# Reading mutations at an antibody interface with a peptidase A2 domain

The starting design is an antibody Fv, a paired VH and VL, with no reliably predicted position on its target, a peptidase A2 domain-containing protein from the Parcubacteria group.

Target sequence: MKFDYLKQPNFRDPNKPWISRPVIPVALHYKDKRVKVFALVDSGADISLFHASLGQALGIDVTGGRKMTFFGISEGAGVEVYMHTIDLEVVGDSTSFEMEVGFTDSKGVGAILGQAGFFDHFHIKFERDKERVELTTASLH

Starting design: VH: QVQLQQPGAELVKPGASVRLSCKASGYTFTDNFIYWVRQRPGQGLQSIGGIFVGNGAKNFNERFKTKATLTVDKSSSIAYLQLNSLTSEDSAVYYCTRAQLIFNYLYFAYWGQGTLVTVSA VL: DIQMTQTTSSLSASLGDRVTISCRASQDDKTPINWYQQKPDGTVKLLIYYDALPYSGVSSRFSGSGSGTDYSLTIKNLEQEDIATYFCQQHSNLKTTFGGGTKLEIK

The predicted pose of the binder on its target:
Amino acid sequence: MKFDYLKQPNFRDPNKPWISRPVIPVALHYKDKRVKVFALVDSGADISLFHASLGQALGIDVTGGRKMTFFGISEGAGVEVYMHTIDLEVVGDSTSFEMEVGFTDSKGVGAILGQAGFFDHFHIKFERDKERVELTTASLH
Amino acid sequence: QVQLQQPGAELVKPGASVRLSCKASGYTFTDNFIYWVRQRPGQGLQSIGGIFVGNGAKNFNERFKTKATLTVDKSSSIAYLQLNSLTSEDSAVYYCTRAQLIFNYLYFAYWGQGTLVTVSA
Amino acid sequence: DIQMTQTTSSLSASLGDRVTISCRASQDDKTPINWYQQKPDGTVKLLIYYDALPYSGVSSRFSGSGSGTDYSLTIKNLEQEDIATYFCQQHSNLKTTFGGGTKLEIK
């Protein structure tokens, strides 16, 4: 599957007000509920992260999950997250797969697809010069 | 607490320009978009465009690209919409709204009360 | 650009009723849609974001549903203060489009 990069504000460089990032549409499934969200494909993130409001929309008892603290995400003091298992769908793909994700109410945290689970399931090709990302399901032998 | 203050009304003549203000308080002004939305009498909401306050990045709905100019004064936390070459079709209520952005997804959680612009000879 | 269509411009219902307001996008942008309430005095509030989630402080009587191009807003146990016009909205590629609105009246 191929996705064009999405244009975002670039608050770091006043001479380049827009940047393009590998943000793709995904859906989170929990029981019979489904919520769509755009998420950044981020090879530098150890786990996938979503805002707690998305967990609440799925009917997840967010604070009932295993609590963890992650550093280097958005704050120097770390970010508290609650881990839950969901089914992830890449929108446009006919299949979903189970993975563990973190939910947090920390400000400034956008939706992130990290190494654990997501990069295990897909071979991911970034074509920065074409502003395009390609996902291919990883095969098991 | 988040507030967006707009003047209640502006009376202007056809062919003139007007600059509408939106004073923001209760949040970090530079980390957010301000969007402008108009509503002509008896009609629905029309988005004009938005400005990312921190770096001045702008976008406009196509019909407003030449009609509207968006600026900000960071030091006073005021966003401005300037409307040019006014006609009676520009008579409307003009709302400012603080937009929360999550990548390419955006929602308008906080709205000003609107400024009624009347274009009359 | 995406067009958002609300085919029902006006709807009449009784207190305590369950009402559903429909919205259709001209194409599946995959971006979540939002719903807004505009009171008769012109006050606008965000009701629903992420397709289905009531915003902070919004009554659980409001819910959203839908996927692809077809979306709806449901209001259960209709109250007098629910008299308003309801707009769906999609934001795609940094551009925002509203539906035409559905005016809800109490009969």
């Amino acid at each position: 599957m191929k996705f064009d990069y999405l244009k975002q504000p670039n608050f770091r460089d006043p001479n380049k007000p827009w940047i393009s990032r590998p943000v793709i549409p995904v859906a989170l499934h929990y029981k019979d509920k489904r919520v769509k969200v755009f998420a950044l494909v981020d090879s530098g993130a150890d786990i996938s992260l979503f805002h707690a409001s998305l967990g609440q929309a799925l009917g997840i008892d967010v604070t009932g999950g295993r609590k963890m603290t992650f550093f280097g995400i958005s704050e120097g003091a770390g970010v508290e997250v609650y881990m839950h298992t969901i089914d992830l769908e890449v929108v446009g793909d006919s299949t979903s797969f189970e993975m563990e994700v973190g939910f947090t109410d920390s400000k400034g945290v956008g939706a992130i697809l990290g190494q654990a689970g997501f990069f295990d399931h897909f071979h991911i090709k970034f074509e920065r010069d074409k502003e395009r990302v390609e996902l291919t399901t990883a095969s098991l032998h | 607490q988040v507030q967006l203050q707009q003047p209640g009304a502006e009376l202007v003549k056809p062919g003139a320009s007007v600059r509408l203000s939106c004073k923001a308080s209760g949040y970090t002004f530079t980390d957010n978009f301000i969007y402008w939305v108009r509503q002509r009498p008896g009609q629905g909401l029309q988005s004009i465009g938005g400005i990312f306050v921190g770096n001045g990045a702008k976008n406009f709905n196509e019909r407003f690209k030449t009609k509207a100019t968006l600026t900000v004064d960071k030091s006073s936390s005021i966003a401005y919409l300037q409307l040019n070459s006014l006609t009676s079709e520009d008579s409307a209520v003009y709302y400012c709204t603080r937009a929360q952005l999550i990548f390419n997804y955006l929602y308008f959680a906080y709205w000003g009360q609107g400024t009624l612009v009347t274009v009359s000879a | 650009d995406i067009q958002m269509t609300q085919t029902t411009s006006s709807l009449s219902a009784s207190l305590g009723d369950r009402v559903t307001i429909s919205c259709r996008a001209s194409q599946d942008d995959k971006t979540p849609i939002n719903w807004y309430q505009q009171k008769p005095d012109g006050t606008v509030k965000l009701l629903i974001y992420y397709d289905a989630l009531p915003y902070s402080g919004v009554s659980s009587r409001f819910s959203g549903s839908g996927s692809g191009t077809d979306y709806s807003l449901t209001i259960k146990n209709l109250e007098q203060e629910d008299i308003a016009t309801y707009f769906c909205q999609q934001h795609s590629n940094l551009k925002t489009t509203f539906g035409g609105g559905t005016k809800l009246e109490i009969k």

All structures and outcomes here come from computation, with no affinities measured. Residues are numbered sequentially along each chain, rather than by an antibody scheme. Each mutant is compared with the parent sequence, meaning the best design so far.

## VL T31Y

Good or bad for predicted binding: VL T31Y?

Result: Good, by a wide margin. The Fv now settles into a defined pose, with this CDR-L1 tyrosine against target L6 and F38. Its ring probably covers these hydrophobic strand residues as the small threonine cannot. The mutant becomes the parent sequence.

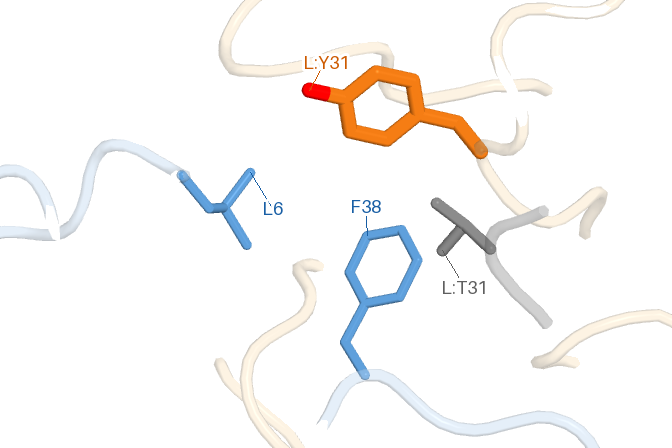
VL T31Y beside target L6 and F38, with the old side chain gray, the new one orange and the target's residues blue. Throughout, dashed lines are the polar contacts of just the one model drawn; the discussion ignores those that don't recur across predictions.

## VH F52Y/A57L/K58R/F103L

What does VH F52Y/A57L/K58R/F103L do to predicted affinity?

Result: Lowers it sharply, leaving no reliable pose. In the parent's CDR-H2, VH F52 touches target P9 and F11, VH A57 meets target P17 and W18, and VH K58 grazes that tryptophan. VH F103 in CDR-H3 rests on target V37, H51, L54 and G110. Extra bulk in CDR-H2 or the lost CDR-H3 ring could be responsible.

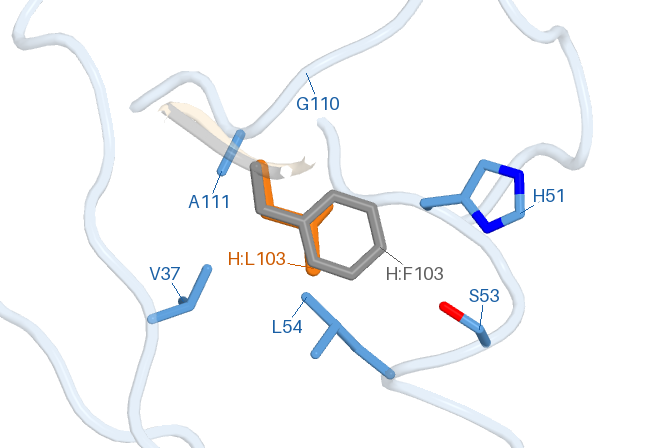
VH F103L with target V37, H51, L54 and G110 among the surrounding residues.

## VL K30R

Might VL K30R be expected to bind more poorly?

Result: No; binding should be similar. The CDR-L1 lysine lies on target P25, and arginine adds target F3 without clear benefit. Either long, positive side chain seems adequate, and the parent sequence stands.

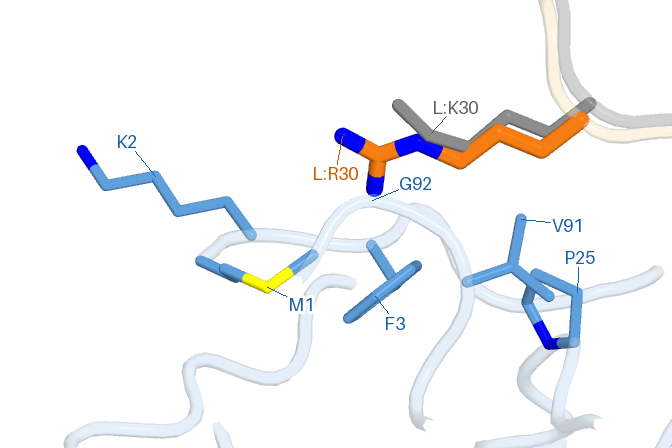
VL K30R near target F3, P25 and V91.

## VH N55L and VL P32A/Y50F/L53K

Would you predict a stronger or weaker binder from VH N55L with VL P32A/Y50F/L53K?

Result: Much weaker. VH N55 hydrogen-bonds to the target backbone at N10 and P17, whereas leucine merely rests against target P9 and N10. VL Y50F removes a hydroxyl and the bond to the target F38 backbone, VL P32A loosens contact with that residue, and VL L53K loses target V35. Any of these losses could contribute.

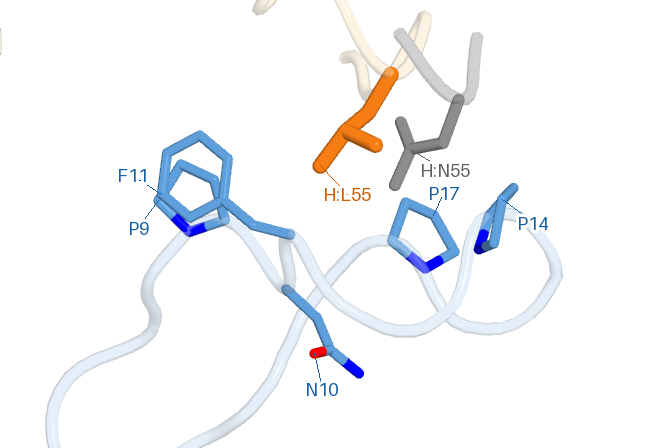
VH N55L beside target P9, N10 and P17.

## VL P32L

Good or bad for modelled binding: VL P32L?

Result: Neither good nor bad. Proline touches target F38, while leucine extends along the strand to K36 and V37 too. Meanwhile VH F103 trades target V37, H51 and L54 for L40, so gains and losses may cancel. The parent sequence is kept.

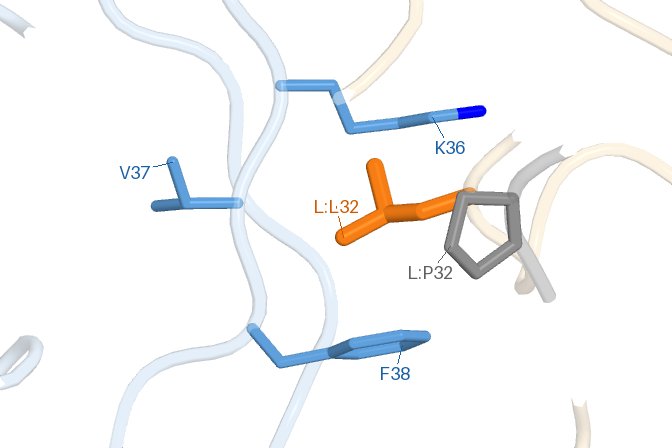
VL P32L alongside target K36, V37 and F38.

## VH F52Y/N55T/K58W and VL N93Q

What do VH F52Y/N55T/K58W and VL N93Q do to computed affinity?

Result: Lower it greatly, and the pose becomes uncertain. Both parent asparagines bond to target backbone, VH N55 at N10 and P17 and VL N93 at K7, and such bonds depend on side-chain reach. The mutant also adds a hydroxyl near target P9 and F11 and bulk near target W18. The culprit cannot be singled out.

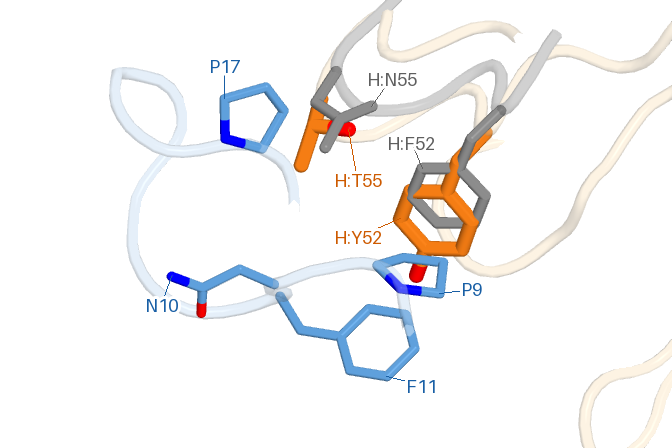
VH N55T and F52Y with target P9, N10, F11 and P17.

## VL P32L/A52T/S92R/N93G

Might VL P32L/A52T/S92R/N93G be expected to bind more poorly?

Result: No; it should bind better. In CDR-L3, VL R92 reaches target L6 and F38, where serine makes no lasting contact, although VL G93 gives up the bond to target K7. VL L32 touches target K36 and F38, VL T52 stays off the target, and the unchanged VL D29 gains a salt bridge to target R34.

Since VL P32L alone is neutral, the gain presumably needs at least one other mutation. All four enter the parent sequence.

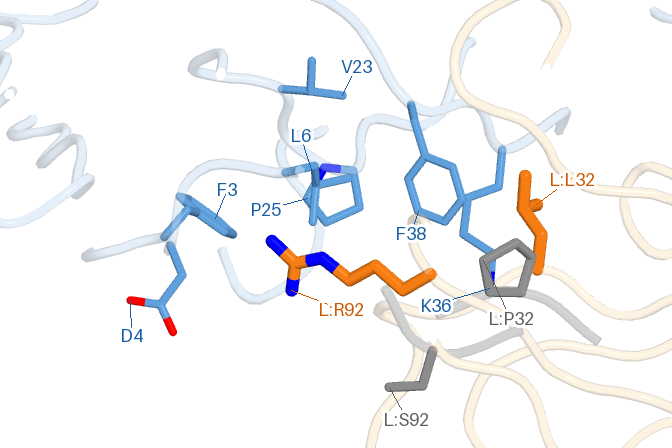
VL P32L and S92R near target L6, K36 and F38.

## VH F103M

Would VH F103M make a stronger or weaker binder in the model?

Result: Neither; comparable to before. Phenylalanine now lies on target V109 and G110, while methionine meets target H51 and G110. A large, flexible hydrophobic side chain apparently can stand in for the ring, but the parent sequence keeps phenylalanine.

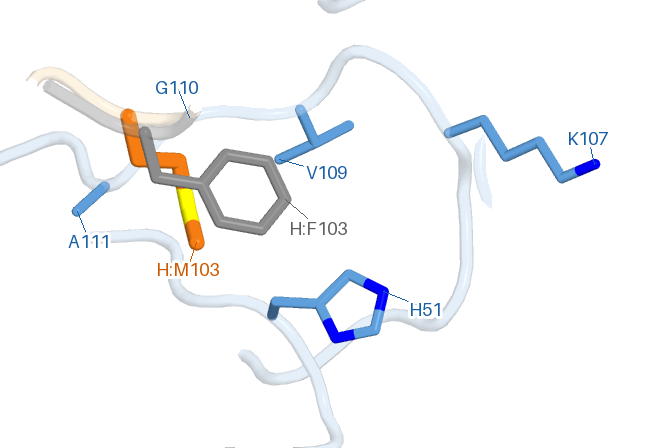
VH F103M near target H51, V109 and G110.

## VH N55S/F103S and VL D29Q/L32Q

Good or bad for predicted binding: VH N55S/F103S with VL D29Q/L32Q?

Result: Very bad, with no dependable pose. VH N55S shortens a side chain that bonds to target backbone, and VL D29Q removes the charge pairing with target R34 and K36. VH F103S and VL L32Q put polar groups where nonpolar ones cover target V109 and F38, respectively. Their separate costs are unknown.

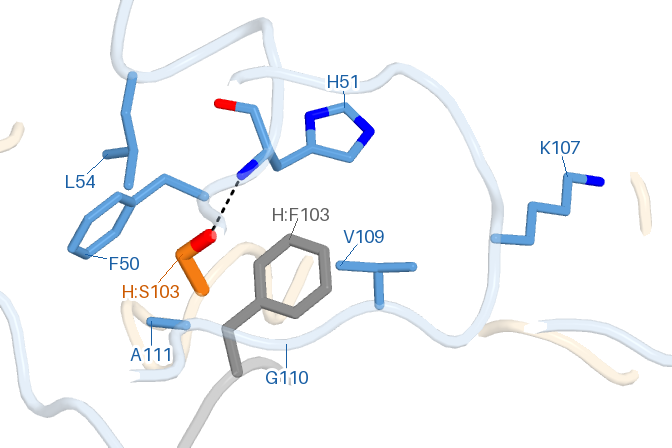
VH F103S with target H51, V109 and G110 nearby.

## VH G56D and VL H91Q

What do VH G56D and VL H91Q do to predicted affinity?

Result: Raise it. VH position 56 has no lasting target contact before or after, and VL Q91 only brushes target F38, which histidine packs against. However, VH N104 regains a bond to that residue's backbone and VH Y105 now touches it. The benefit may be indirect, through the seating of CDR-H3. Both mutations join the parent sequence.

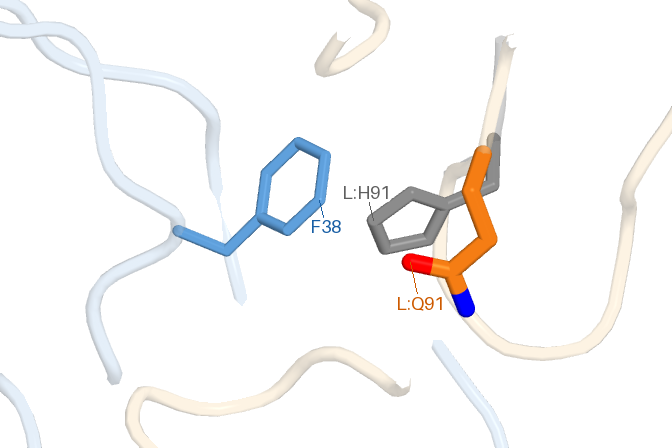
VL H91Q next to target F38.

## VH F33W and VL L53W

Might VH F33W with VL L53W be expected to bind more poorly?

Result: Yes, far poorer binding is expected, and no pose is trustworthy. VH F33 in CDR-H1 fits against target P9 and W18, and VL L53 in CDR-L2 against target V35 and the helix residue A57. Tryptophan may be too bulky at one site or both.

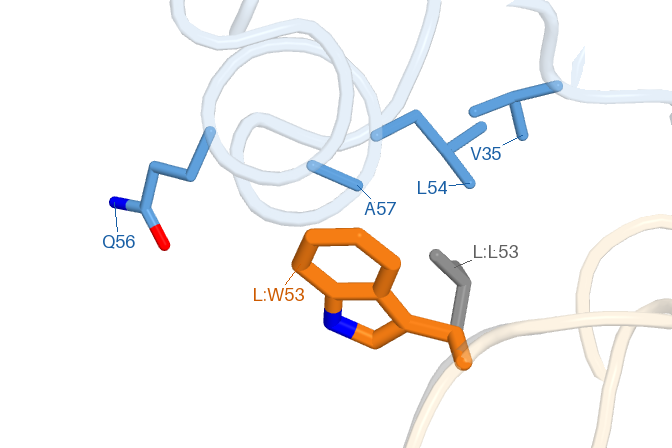
VL L53W, laid onto the parent's pose, near target V35 and A57.

## VH V53P

Would you predict a stronger or weaker binder from VH V53P?

Result: Neither; about the same. Neither residue holds a contact with the target, and CDR-H2 seems to tolerate proline's rigidity. Small packing gains elsewhere accompany the loss of the VH N104 bond to target F38. The parent sequence is unchanged.

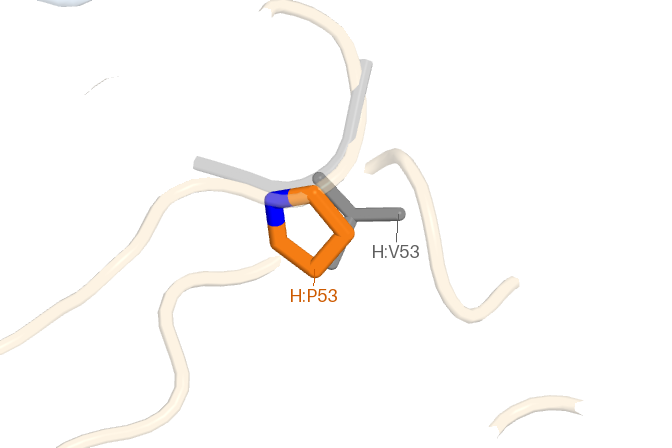
VH V53P, with no target residue close enough to draw.

## VL R92L

Good or bad for computed binding: VL R92L?

Result: Bad. Both side chains pack against target L6 and F38, so the contacts do not explain the decline. Arginine's length or charge may matter, since a hydrophobic replacement is not enough.

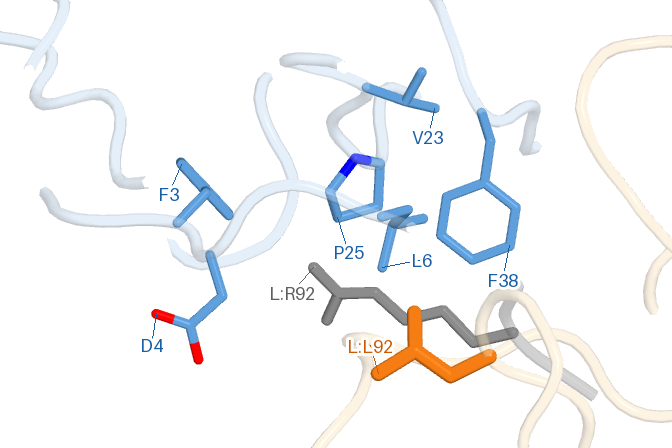
VL R92L near target L6 and F38.

## VH N104Y

What does VH N104Y do to modelled affinity?

Result: Lowers it. This CDR-H3 asparagine hydrogen-bonds to target Q8 and the target F38 backbone while touching V23. Tyrosine packs against all three and target L40, but makes neither bond. A compact amide appears more valuable here than broader coverage.

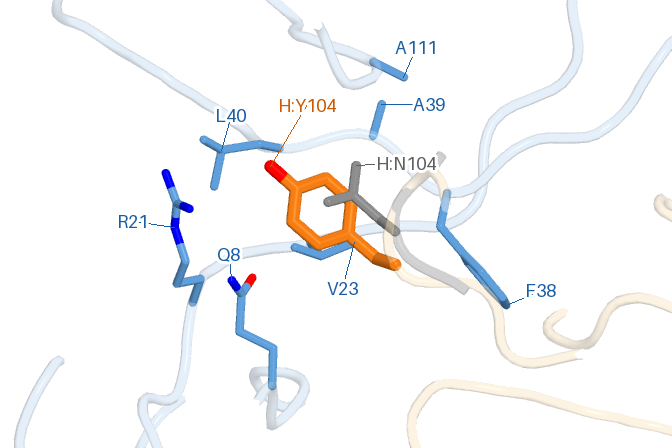
VH N104Y among target Q8, V23, F38 and L40.

## VH F103T and VL D51I/Q91W/L94W

Might VH F103T with VL D51I/Q91W/L94W be expected to bind more poorly?

Result: Yes, much more poorly, without a settled pose. VH F103T shrinks the side chain on target H51 and G110, and VL D51I removes a salt bridge to target K36. Tryptophans replace VL Q91, at the edge of target F38, and VL L94, against target K7 and W18. Lost contacts and crowding are both plausible causes.

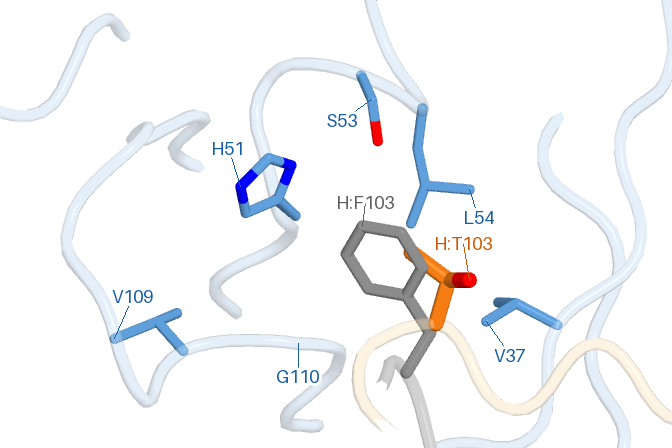
VH F103T near target H51, L54 and G110.

## VH L101V and VL K30D/L32F/D51S

Would VH L101V with VL K30D/L32F/D51S be a stronger or weaker predicted binder?

Result: Far weaker. Three side chains shorten and disengage: VH V101 from target Q8 and P9, VL D30 from target F3 and P25, and VL S51 from the salt bridge with target K36. VL F32 adds target P25 and V37 to leucine's contacts, but any benefit seems outweighed.

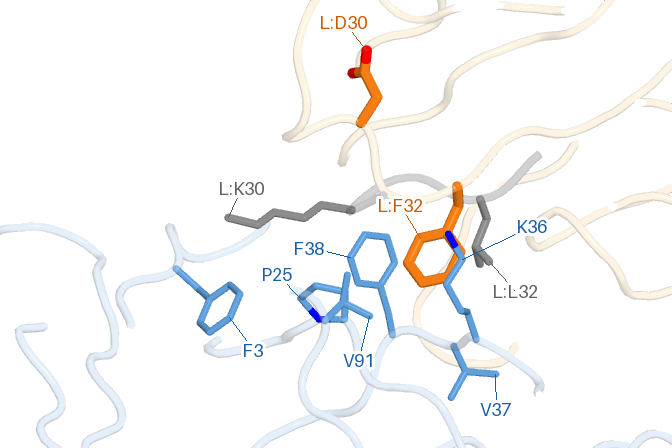
VL L32F and K30D near target F3, P25, K36 and F38.

## VH Y105G

Good or bad for predicted binding: VH Y105G?

Result: Good. Glycine gives up most of tyrosine's contact with target F38, but VH F103 now forms a backbone-to-backbone hydrogen bond with that residue and touches target V37 again. Less bulk or more flexibility may let CDR-H3 settle against the strand. The gain comes despite VL D29 losing its salt bridges to target R34 and K36, and the mutation is kept.

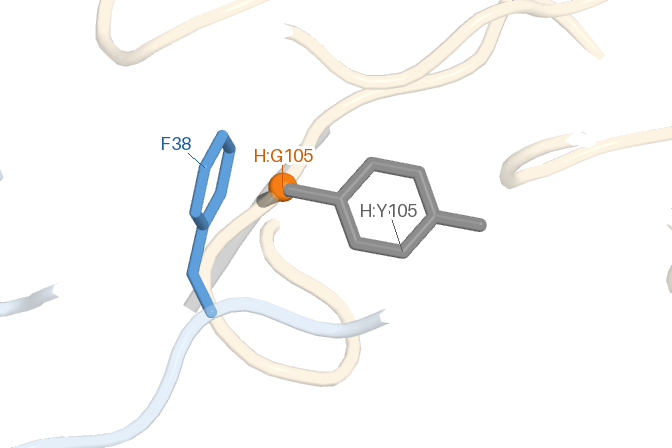
VH Y105G beside target F38.

## The final design and what this target wants

The best design carries VH G56D/Y105G and VL T31Y/P32L/A52T/H91Q/S92R/N93G. It has a confidently modelled interface and is predicted to bind far better than the start.

Final design: VH: QVQLQQPGAELVKPGASVRLSCKASGYTFTDNFIYWVRQRPGQGLQSIGGIFVGNDAKNFNERFKTKATLTVDKSSSIAYLQLNSLTSEDSAVYYCTRAQLIFNGLYFAYWGQGTLVTVSA VL: DIQMTQTTSSLSASLGDRVTISCRASQDDKYLINWYQQKPDGTVKLLIYYDTLPYSGVSSRFSGSGSGTDYSLTIKNLEQEDIATYFCQQQRGLKTTFGGGTKLEIK

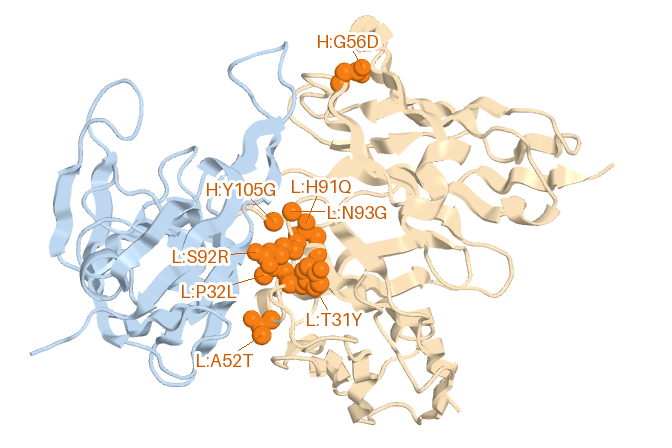
The final complex, with the target pale blue, the binder pale orange and side chains that differ from the start as orange spheres.

The predictions favor a binder that grips the target strand from K36 to F38. VL L32 packs along it, VL R92 covers target L6 and F38, and VL D51 supplies a negative charge for target K36, which also hydrogen-bonds to framework VL Y71. VL Y31 brings the largest isolated gain, although in the final model its contact is a backbone bond to target K36.

In CDR-H3, the models favor a large hydrophobic residue at VH 103, asparagine at VH 104 for its hydrogen bonds, and glycine over tyrosine at VH 105. On the target's P9, F11, P17 and W18 patch, they retain aromatic VH F33 and F52, small VH A57, aliphatic VH L101 and the backbone-bonding VH N55. Lysine or arginine suits VL 30.

The clearest things to avoid are tyrosine at VH 104 and leucine at VL 92. Added tryptophans, small polar residues at VH 103, and replacements of VH N55 or VL D51 also accompany much weaker predicted binding, though only in combinations that leave individual blame uncertain.